Engineer: The site on this cytochrome c domain-containing protein from Bacteroidota is largely helical and mixes exposed hydrocarbon with many acidic side chains. How does an 85-residue minibinder cover the greasy parts while accommodating the charge?

The target is: MRGLFVLLVLISLLTACTQSKSGEQALQNQIDSLKAELDNAYKPGFGDFMGSIQTRHSKLWFAGANENWELAEFEMHEMEEIIEDIRAVYPDREETQSLPIIEPSLETVNNAIKQRDAEAFKKGYLTLTNACNTCHQATKVEFIKIKIPTIPSYSNQDFKKLVNNDRIE

The starting binder is: MSDEELIARFERILERMERIFEQLEESGDPRLIEQFLRLFVRSWRNVQFRFGPGEAPDLHRGFRRLLRRSRRSPAMRPFRHLLRR

In silico complex, binder last:
């Protein structure tokens, strides 16, 4: 009696593992097929990605300069997502192979934001900006030179950090 | 390819995403959920690159609907940071 019960339990465990693996593979296949369909339907141009990064780079400065660390973190996240998209869409492009040039400066800026350190942020942002230009030189587009922005790209955003009065209203 | 044809392709992609989303809610596999959510965000960014907010309004509405479903899903909770848009 005990031996039959143990055998039935073991058979049930083996069946459960097999079903879980088969279902997981079917979902993986559907995700892979969907990715292939997306890649065949539309690819944003490299210039579209750079335009989006430019918007994030500009907003990041005003966020950090105003010590709006929540907004600064948001803009860093958005910039890093665009970089990941470039790697996914253009894995073999020469420009993509130069993206590691900016990675140490992205980490430096992220760390300054986590520490809420305004002076480290400004230094890290300058390093990031110089790294953007180094990548442009490496890819033969040095006539596109990035600088620390002096005015926001959009006049309708308030970059000031949230205070208790803003949250109450 | 015409805008109408491209819109139709993105609509089919969205329909497939909705079906995969439902299966992922049932399975709860975190690795596949992360892959799916990154693909969803990338797909919507591609729509936004090609079509402004006043263009293809039903397509934008469909992606926003799936975004809201994803944010509300307990299975997707560990990955909500991917859905900050």
């Amino acid at each position: 009696m005990r031996g039959l019960f143990v055998l039935l339990v073991l058979i049930s465990l083996l069946t459960a593992c097999t079903q879980s693996k088969s279902g997981e593979q079917a979902l993986q296949n559907q995700i892979d097929s969907l990715k292939a369909e997306l890649d065949n339907a539309y690819k944003p141009g490299f210039g579209d990605f750079m335009g989006s990064i430019q918007t994030r780079h500009s907003k990041l400065w005003f966020a950090g300069a105003n010590e709006n660390w929540e907004l600064a973190e948001f803009e860093m996240h958005e910039m890093e997502e665009i970089i990941e998209d470039i790697r996914a869409v253009y894995p073999d492009r020469e420009e993509t192979q130069s993206l590691p040039i900016i990675e140490p400066s992205l980490e430096t800026v992220n760390n300054a934001i986590k520490q809420r350190d305004a002076e480290a942020f400004k230094k890290g942002y300058l390093t990031l900006t110089n790294a953007c230009n180094t990548c442009h030189q490496a890819t033969k587009v040095e006539f596109i030179k990035i600088k620390i922005p002096t005015i926001p790209s959009y006049s309708n955003q308030d970059f000031k950090k949230l205070v208790n009065n803003d949250r109450i209203e | 390819m015409s805008d109408e044809e491209l819109i139709a392709r993105f609509e089919r992609i969205l329909e497939r995403m909705e079906r995969i989303f439902e299966q992922l809610e049932e399975s709860g596999d975190p690795r596949l959920i992360e892959q799916f959510l990154r693909l969803f965000v990338r797909s919507w960014r591609n729509v936004q690159f090609r079509f402004g907010p006043g263009e293809a309004p039903d397509l934008h509405r469909g992606f926003r609907r799936l975004l809201r479903r994803s944010r509300r899903s307990p299975a997707m909770r560990p990955f909500r940071h991917l859905l900050r848009r």

Analyst: Every structure and outcome here is computed, with no assay behind it. Changes always refer to binder residues.

Engineer: The first step combines M17->A, S43->A and N46->L. M17 rests on target L34, S43 on target L38, and N46 on target Y42 and P44. Is affinity left intact?

Analyst: No, predicted affinity drops sharply, and the variant has no reliable placement. Shortening M17 may remove useful packing, but the changes cannot be separated. The starting binder remains the current lead.

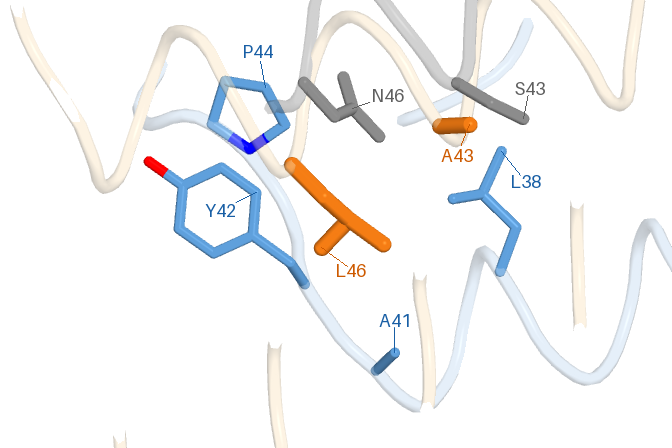
N46->L and S43->A overlaid on the earlier pose near target L38, A41, Y42 and P44, with old side chains gray, new ones orange and target residues blue. Only one of the repeated predictions is pictured each time, with dashes for its possible hydrogen bonds; a bond that most other predictions lack is treated as absent in the text.

Engineer: Next come S27->V, L37->A and, again, N46->L. S27 grazes target L27, and binder L37 has no lasting contact. Tell me what this does to affinity.

Analyst: It raises predicted affinity, and all three carry forward into the current lead. V27 packs against target L27, A37 stays clear, and L46 adds target L38 to Y42 and P44. Better nonpolar coverage probably helps, though no change is isolated.

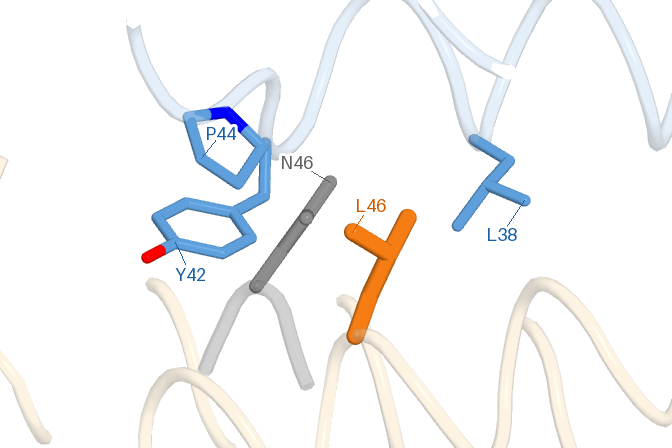
N46->L beside target L38, Y42 and P44.

Engineer: Do F10->N, L24->I and R85->M together improve or spoil binding? F10 lies against target Y42, L24 skims target L27, and R85 brushes target H77 and E81.

Analyst: They spoil predicted binding badly, leaving no trustworthy pose. Replacing the ring beside target Y42 with a small polar amide is a plausible cause.

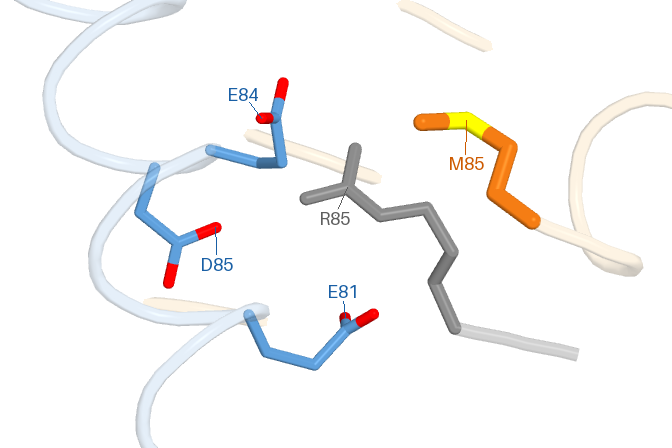
R85->M overlaid on the earlier pose near target E81, E84 and D85.

Engineer: Take S43->A, L46->N and R65->E. S43 touches target L38, L46 spans target L38, Y42 and P44, and R65 has no steady partner. Gain, loss, or wash?

Analyst: A predicted loss. A43 still meets target L38, and E65 has no partner either. N46 keeps target Y42 and P44 but loses L38, suggesting that an amide covers this patch less well than leucine.

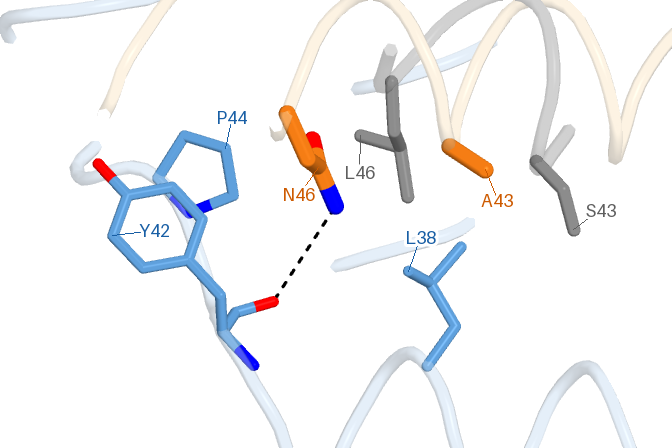
L46->N and S43->A with target L38, Y42 and P44.

Engineer: Imagine the current lead with R16->I, R50->I and R85->N. R16 hydrogen-bonds to target S33, lies along L34 and pairs with E37. R50 leans on target Y42, and R85 is peripheral. How would affinity compare?

Analyst: It is predicted to be lower. I16 retains only target L34, I50 still meets target Y42, and N85 grazes target E81. Isoleucine can form neither the hydrogen bond nor the salt bridge, which may account for the decline.

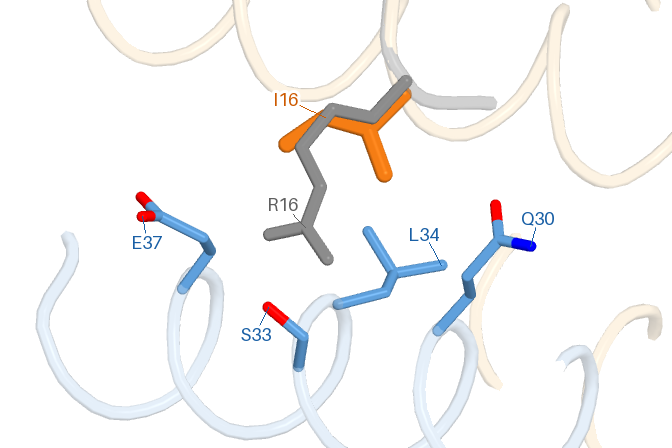
R16->I near target Q30, S33, L34 and E37.

Engineer: Binder F49 nestles among target Y42, P44, D48, F49 and S52. Does F49->R preserve affinity?

Analyst: No, computed affinity falls. The arginine leaves that patch to touch target I82 and form a salt bridge with D85. The new ion pair apparently cannot repay the lost ring packing.

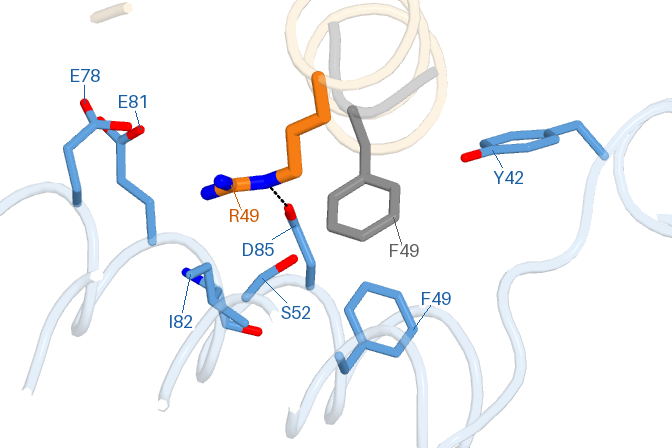
F49->R amid target Y42, F49, S52, E78, E81, I82 and D85.

Engineer: M17 contacts target L34. What does M17->W do to affinity?

Analyst: It lowers it in the prediction. W17 still touches target L34, but binder L39 loses that contact and binder R12 loses its salt bridge to target E37. The bulky, rigid ring probably disturbs its neighbors' fit.

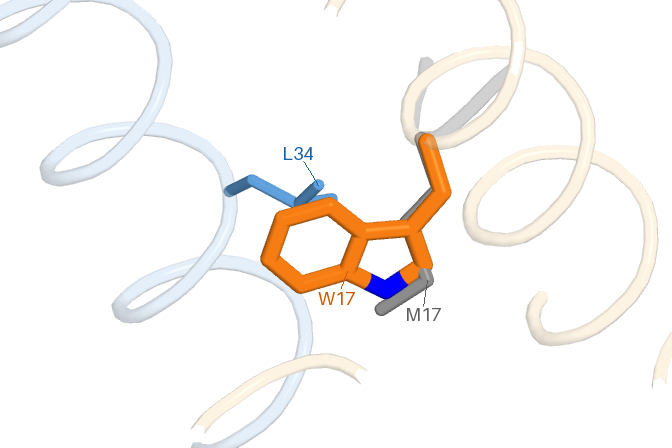
M17->W next to target L34.

Engineer: Now L32->F, S43->E and R45->E. L32 sits against target E24, L27, Q28 and I31, S43 touches target L38, and R45 pairs with target E81 and D85. Do they help or harm binding?

Analyst: They are predicted to harm it. F32 misses target I31, E43 places a charge beside target L38, and E45 faces the like charge of target D85. Repulsion is a likely contributor, though any of these could matter.

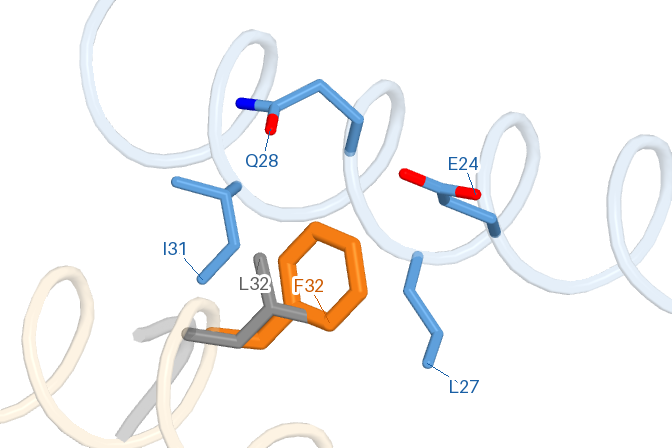
L32->F with target E24, L27, Q28 and I31.

Engineer: Quick check on L46->A alone, where the leucine covers target L38, Y42 and P44: gain, loss, or wash?

Analyst: A loss, as modelled. A46 reaches only target Y42. This isolates the position and suggests that it needs enough nonpolar bulk to span the patch.

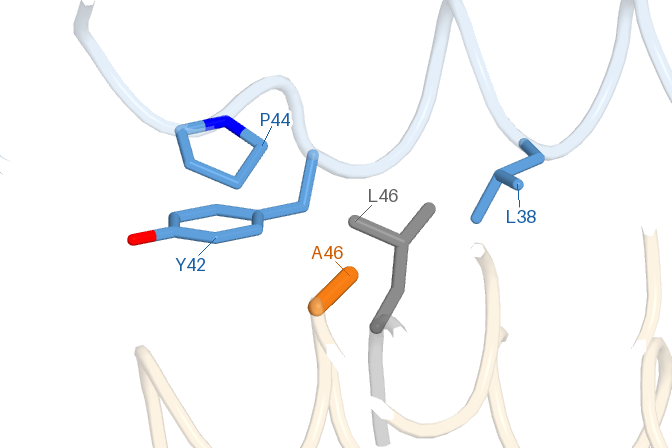
L46->A near target L38, Y42 and P44.

Engineer: Suppose a version differs by L6->F, R31->Y and L32->G. L6 touches target Y42, R31 skims target Q28, and L32 covers target E24, L27, Q28 and I31. How does it compare?

Analyst: Its expected affinity is lower. F6 and Y31 keep their predecessors' contacts, while G32 only brushes target I31. Glycine removes the packing side chain and tends to loosen helices, making it the likeliest cause.

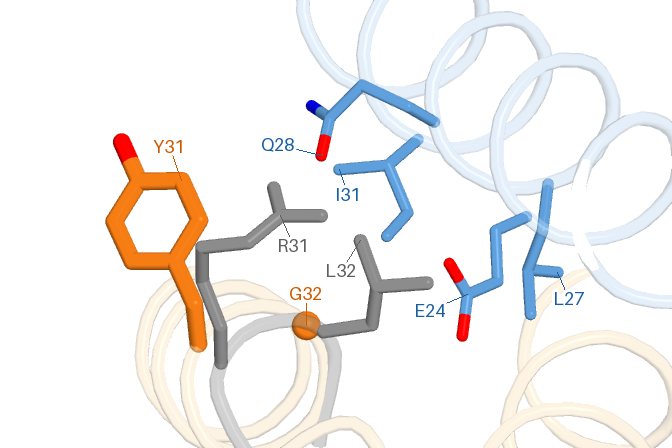
L32->G and R31->Y beside target E24, L27, Q28 and I31.

Engineer: Consider Q23->M, D29->S and F49->Y. Q23 rests on target L27, D29 sits near the like-charged target E24, and binder F49 occupies the patch around target P44. Does affinity hold?

Analyst: Yes, predicted affinity is about the same, and the current lead stays. M23 keeps target L27, and S29 hydrogen-bonds to target E24. Y49 retains target P44, F49 and S52 and hydrogen-bonds to D85. Keeping a ring seems tolerable, although gains and losses could be cancelling.

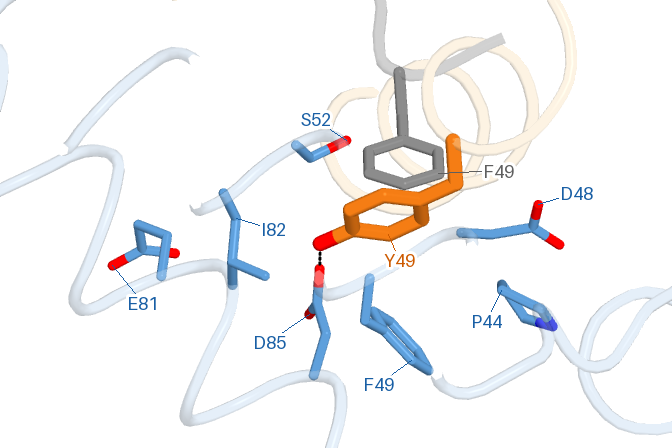
F49->Y among target P44, D48, F49, S52, E81, I82 and D85.

Engineer: Tell me the effect of F49->E, at that same position by target Y42 and P44.

Analyst: It weakens predicted binding. E49 holds no lasting contact. A carboxylate probably suits neither the nonpolar patch nor the acids around it, so both charges fare worse here than phenylalanine.

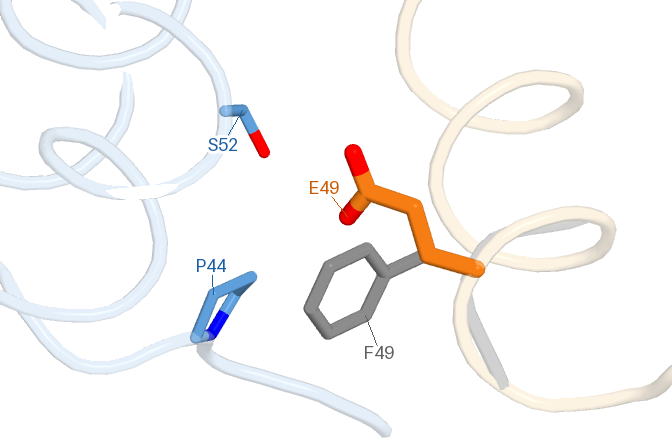
F49->E near target P44 and S52, with the old binder overlaid on the new pose.

Engineer: Do R9->M, R12->Q and R45->D improve or spoil binding? R9 lies against target A41, R12 pairs with target E37, and R45 with target E81 and D85.

Analyst: They spoil it severely in the prediction. M9 keeps target A41, but Q12 loses its partner and D45 confronts target E81 and D85. Stripping positive charge and adding an acid plausibly costs a lot on this acidic surface.

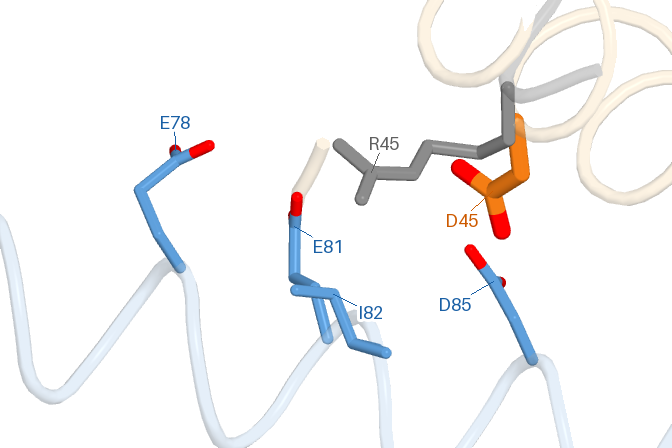
R45->D facing target E78, E81, I82 and D85.

Engineer: Next are D29->L, R50->Q and R85->H. D29 neighbors target E24, R50 touches target Y42, and R85 skims target H77 and E81. Gain, loss, or wash?

Analyst: A computed loss. L29 packs against target E24, Q50 keeps target Y42, and H85 has no steady contact. Binder V27 and L32 each lose some packing, but the contacts give no clear cause.

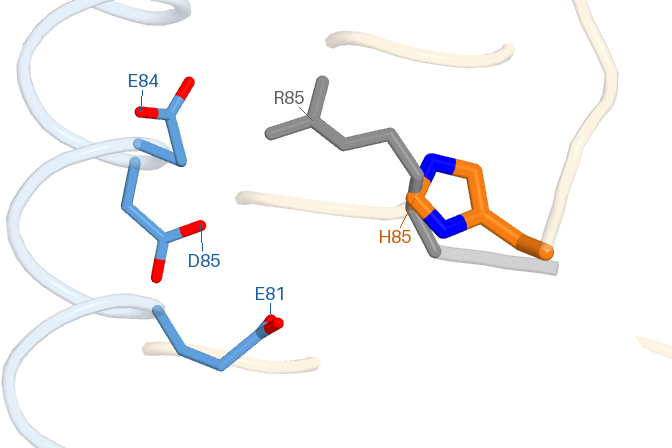
R85->H near target E81, E84 and D85.

Engineer: Picture I20->N, V27->A and L32->M. I20 touches target Q30, I31 and L34, V27 meets target L27, and L32 lies on target E24, L27, Q28 and I31. How would affinity compare?

Analyst: It is predicted to be comparable, so the current lead is kept. N20 hydrogen-bonds to target Q30 and keeps L34, A27 only grazes target L27, and M32 preserves most of leucine's contacts. Binder L24 gains packing against target L27 and I31, perhaps compensating.

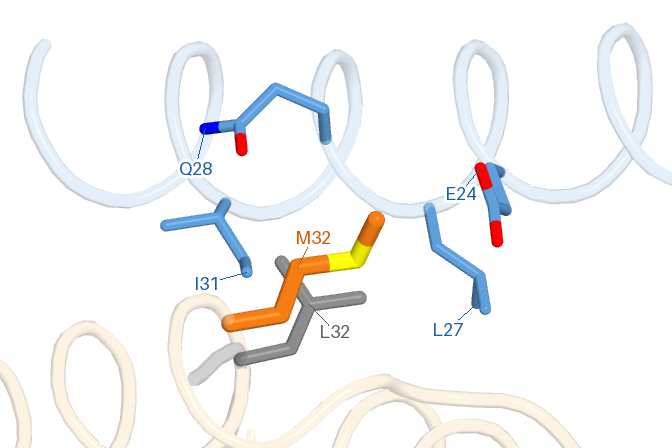
L32->M with target E24, L27, Q28 and I31.

Engineer: Does affinity survive I13->K, M17->Y and R85->H? I13 sits against target L34, E37 and L38, M17 meets target L34, and R85 is at the margin.

Analyst: No, predicted affinity falls steeply. K13 pairs with target E37 and keeps L38 but loses L34, Y17 still touches target L34, and H85 skims target E78. Binder L6, R9 and F10 lose packing around target A41 and Y42, suggesting that added charge and bulk displace the first helix.

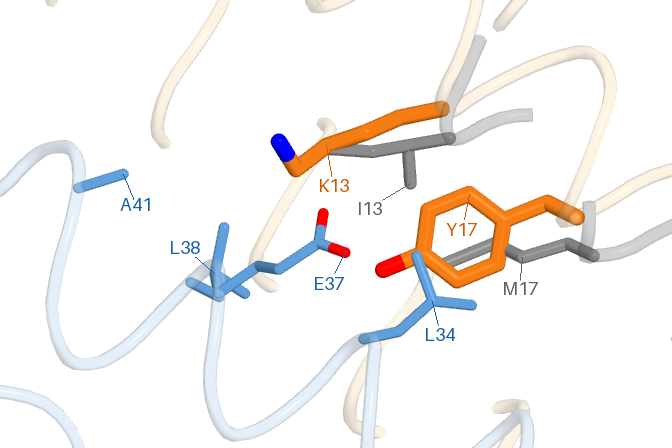
I13->K and M17->Y beside target L34, E37, L38 and A41.

Engineer: Q48, in the binder's second helix, has no lasting target contact. What does Q48->N do?

Analyst: It raises predicted affinity by a large margin and becomes part of the current lead. N48 has no steady contact either. Elsewhere, binder L6 gains packing with target A41 and binder R42 with target V89, while R42 also nears the like-charged target K43. The effect may be indirect, and the contacts do not explain its size.

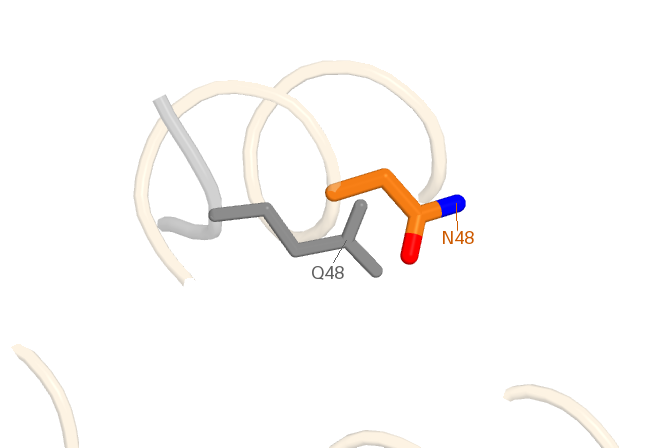
Q48->N, with no target residue close enough to draw.

Engineer: Do V27->A, L39->R and F49->M strengthen or weaken binding? V27 now touches target E24 and L27, L39 meets target L34 and K35, and binder F49 covers target Y42, P44, F49 and S52.

Analyst: They greatly weaken predicted binding. A27 loses contact, R39 keeps only the positively charged target K35, and M49 holds just target P44 and F49. V27->A also appeared in a neutral step, so the other changes are likelier causes, though neither is isolated.

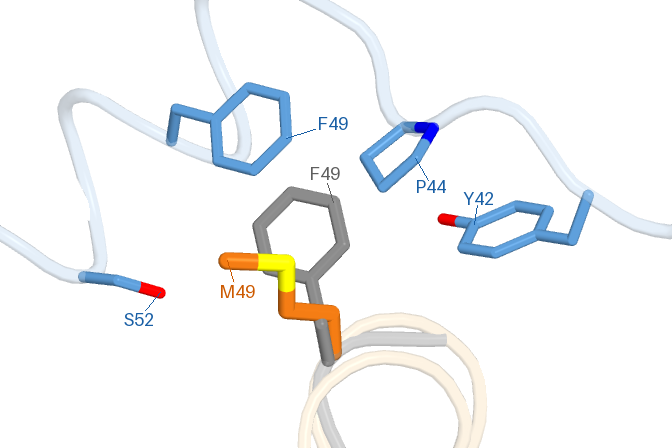
F49->M near target Y42, P44, F49 and S52, with the old binder overlaid on the new pose.

Engineer: Which design comes out best overall?

Analyst: The one carrying S27->V, L37->A, N46->L and Q48->N, predicted to bind far better than the starting binder.

Its sequence is: MSDEELIARFERILERMERIFEQLEEVGDPRLIEQFARLFVRSWRLVNFRFGPGEAPDLHRGFRRLLRRSRRSPAMRPFRHLLRR

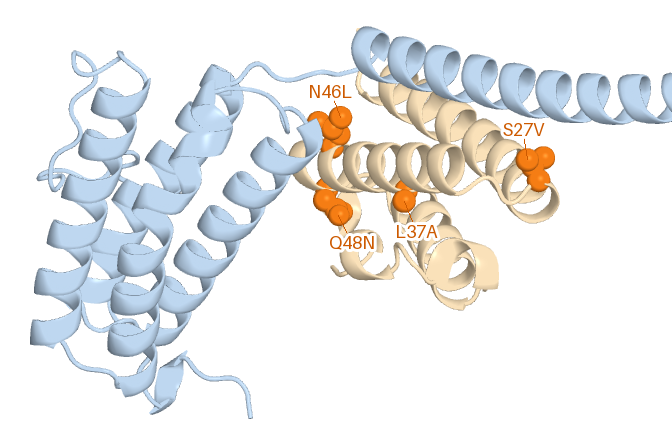
The whole final complex, with the target pale blue, the binder pale orange and side chains that differ from the start as orange spheres.

Engineer: What does this target want from a binder?

Analyst: The predictions favor nonpolar coverage of target L34, L38, Y42 and P44. Single changes support leucine at binder 46, phenylalanine at 49 and methionine over tryptophan at 17. Combined changes suggest keeping binder F10, I13 and L39, with leucine or methionine at 32 against target I31 and possibly tyrosine as an alternative at 49.

They also favor arginines facing the acids, binder R12 and R16 toward target E37 and binder R45 toward target E81 and D85, though that evidence comes from combinations. Asparagine is favored at 48 for reasons that remain unclear. The predictions argue against acids at 45, either charge at 49, shrinking 46 or 32, and trading nonpolar packing for a new salt bridge.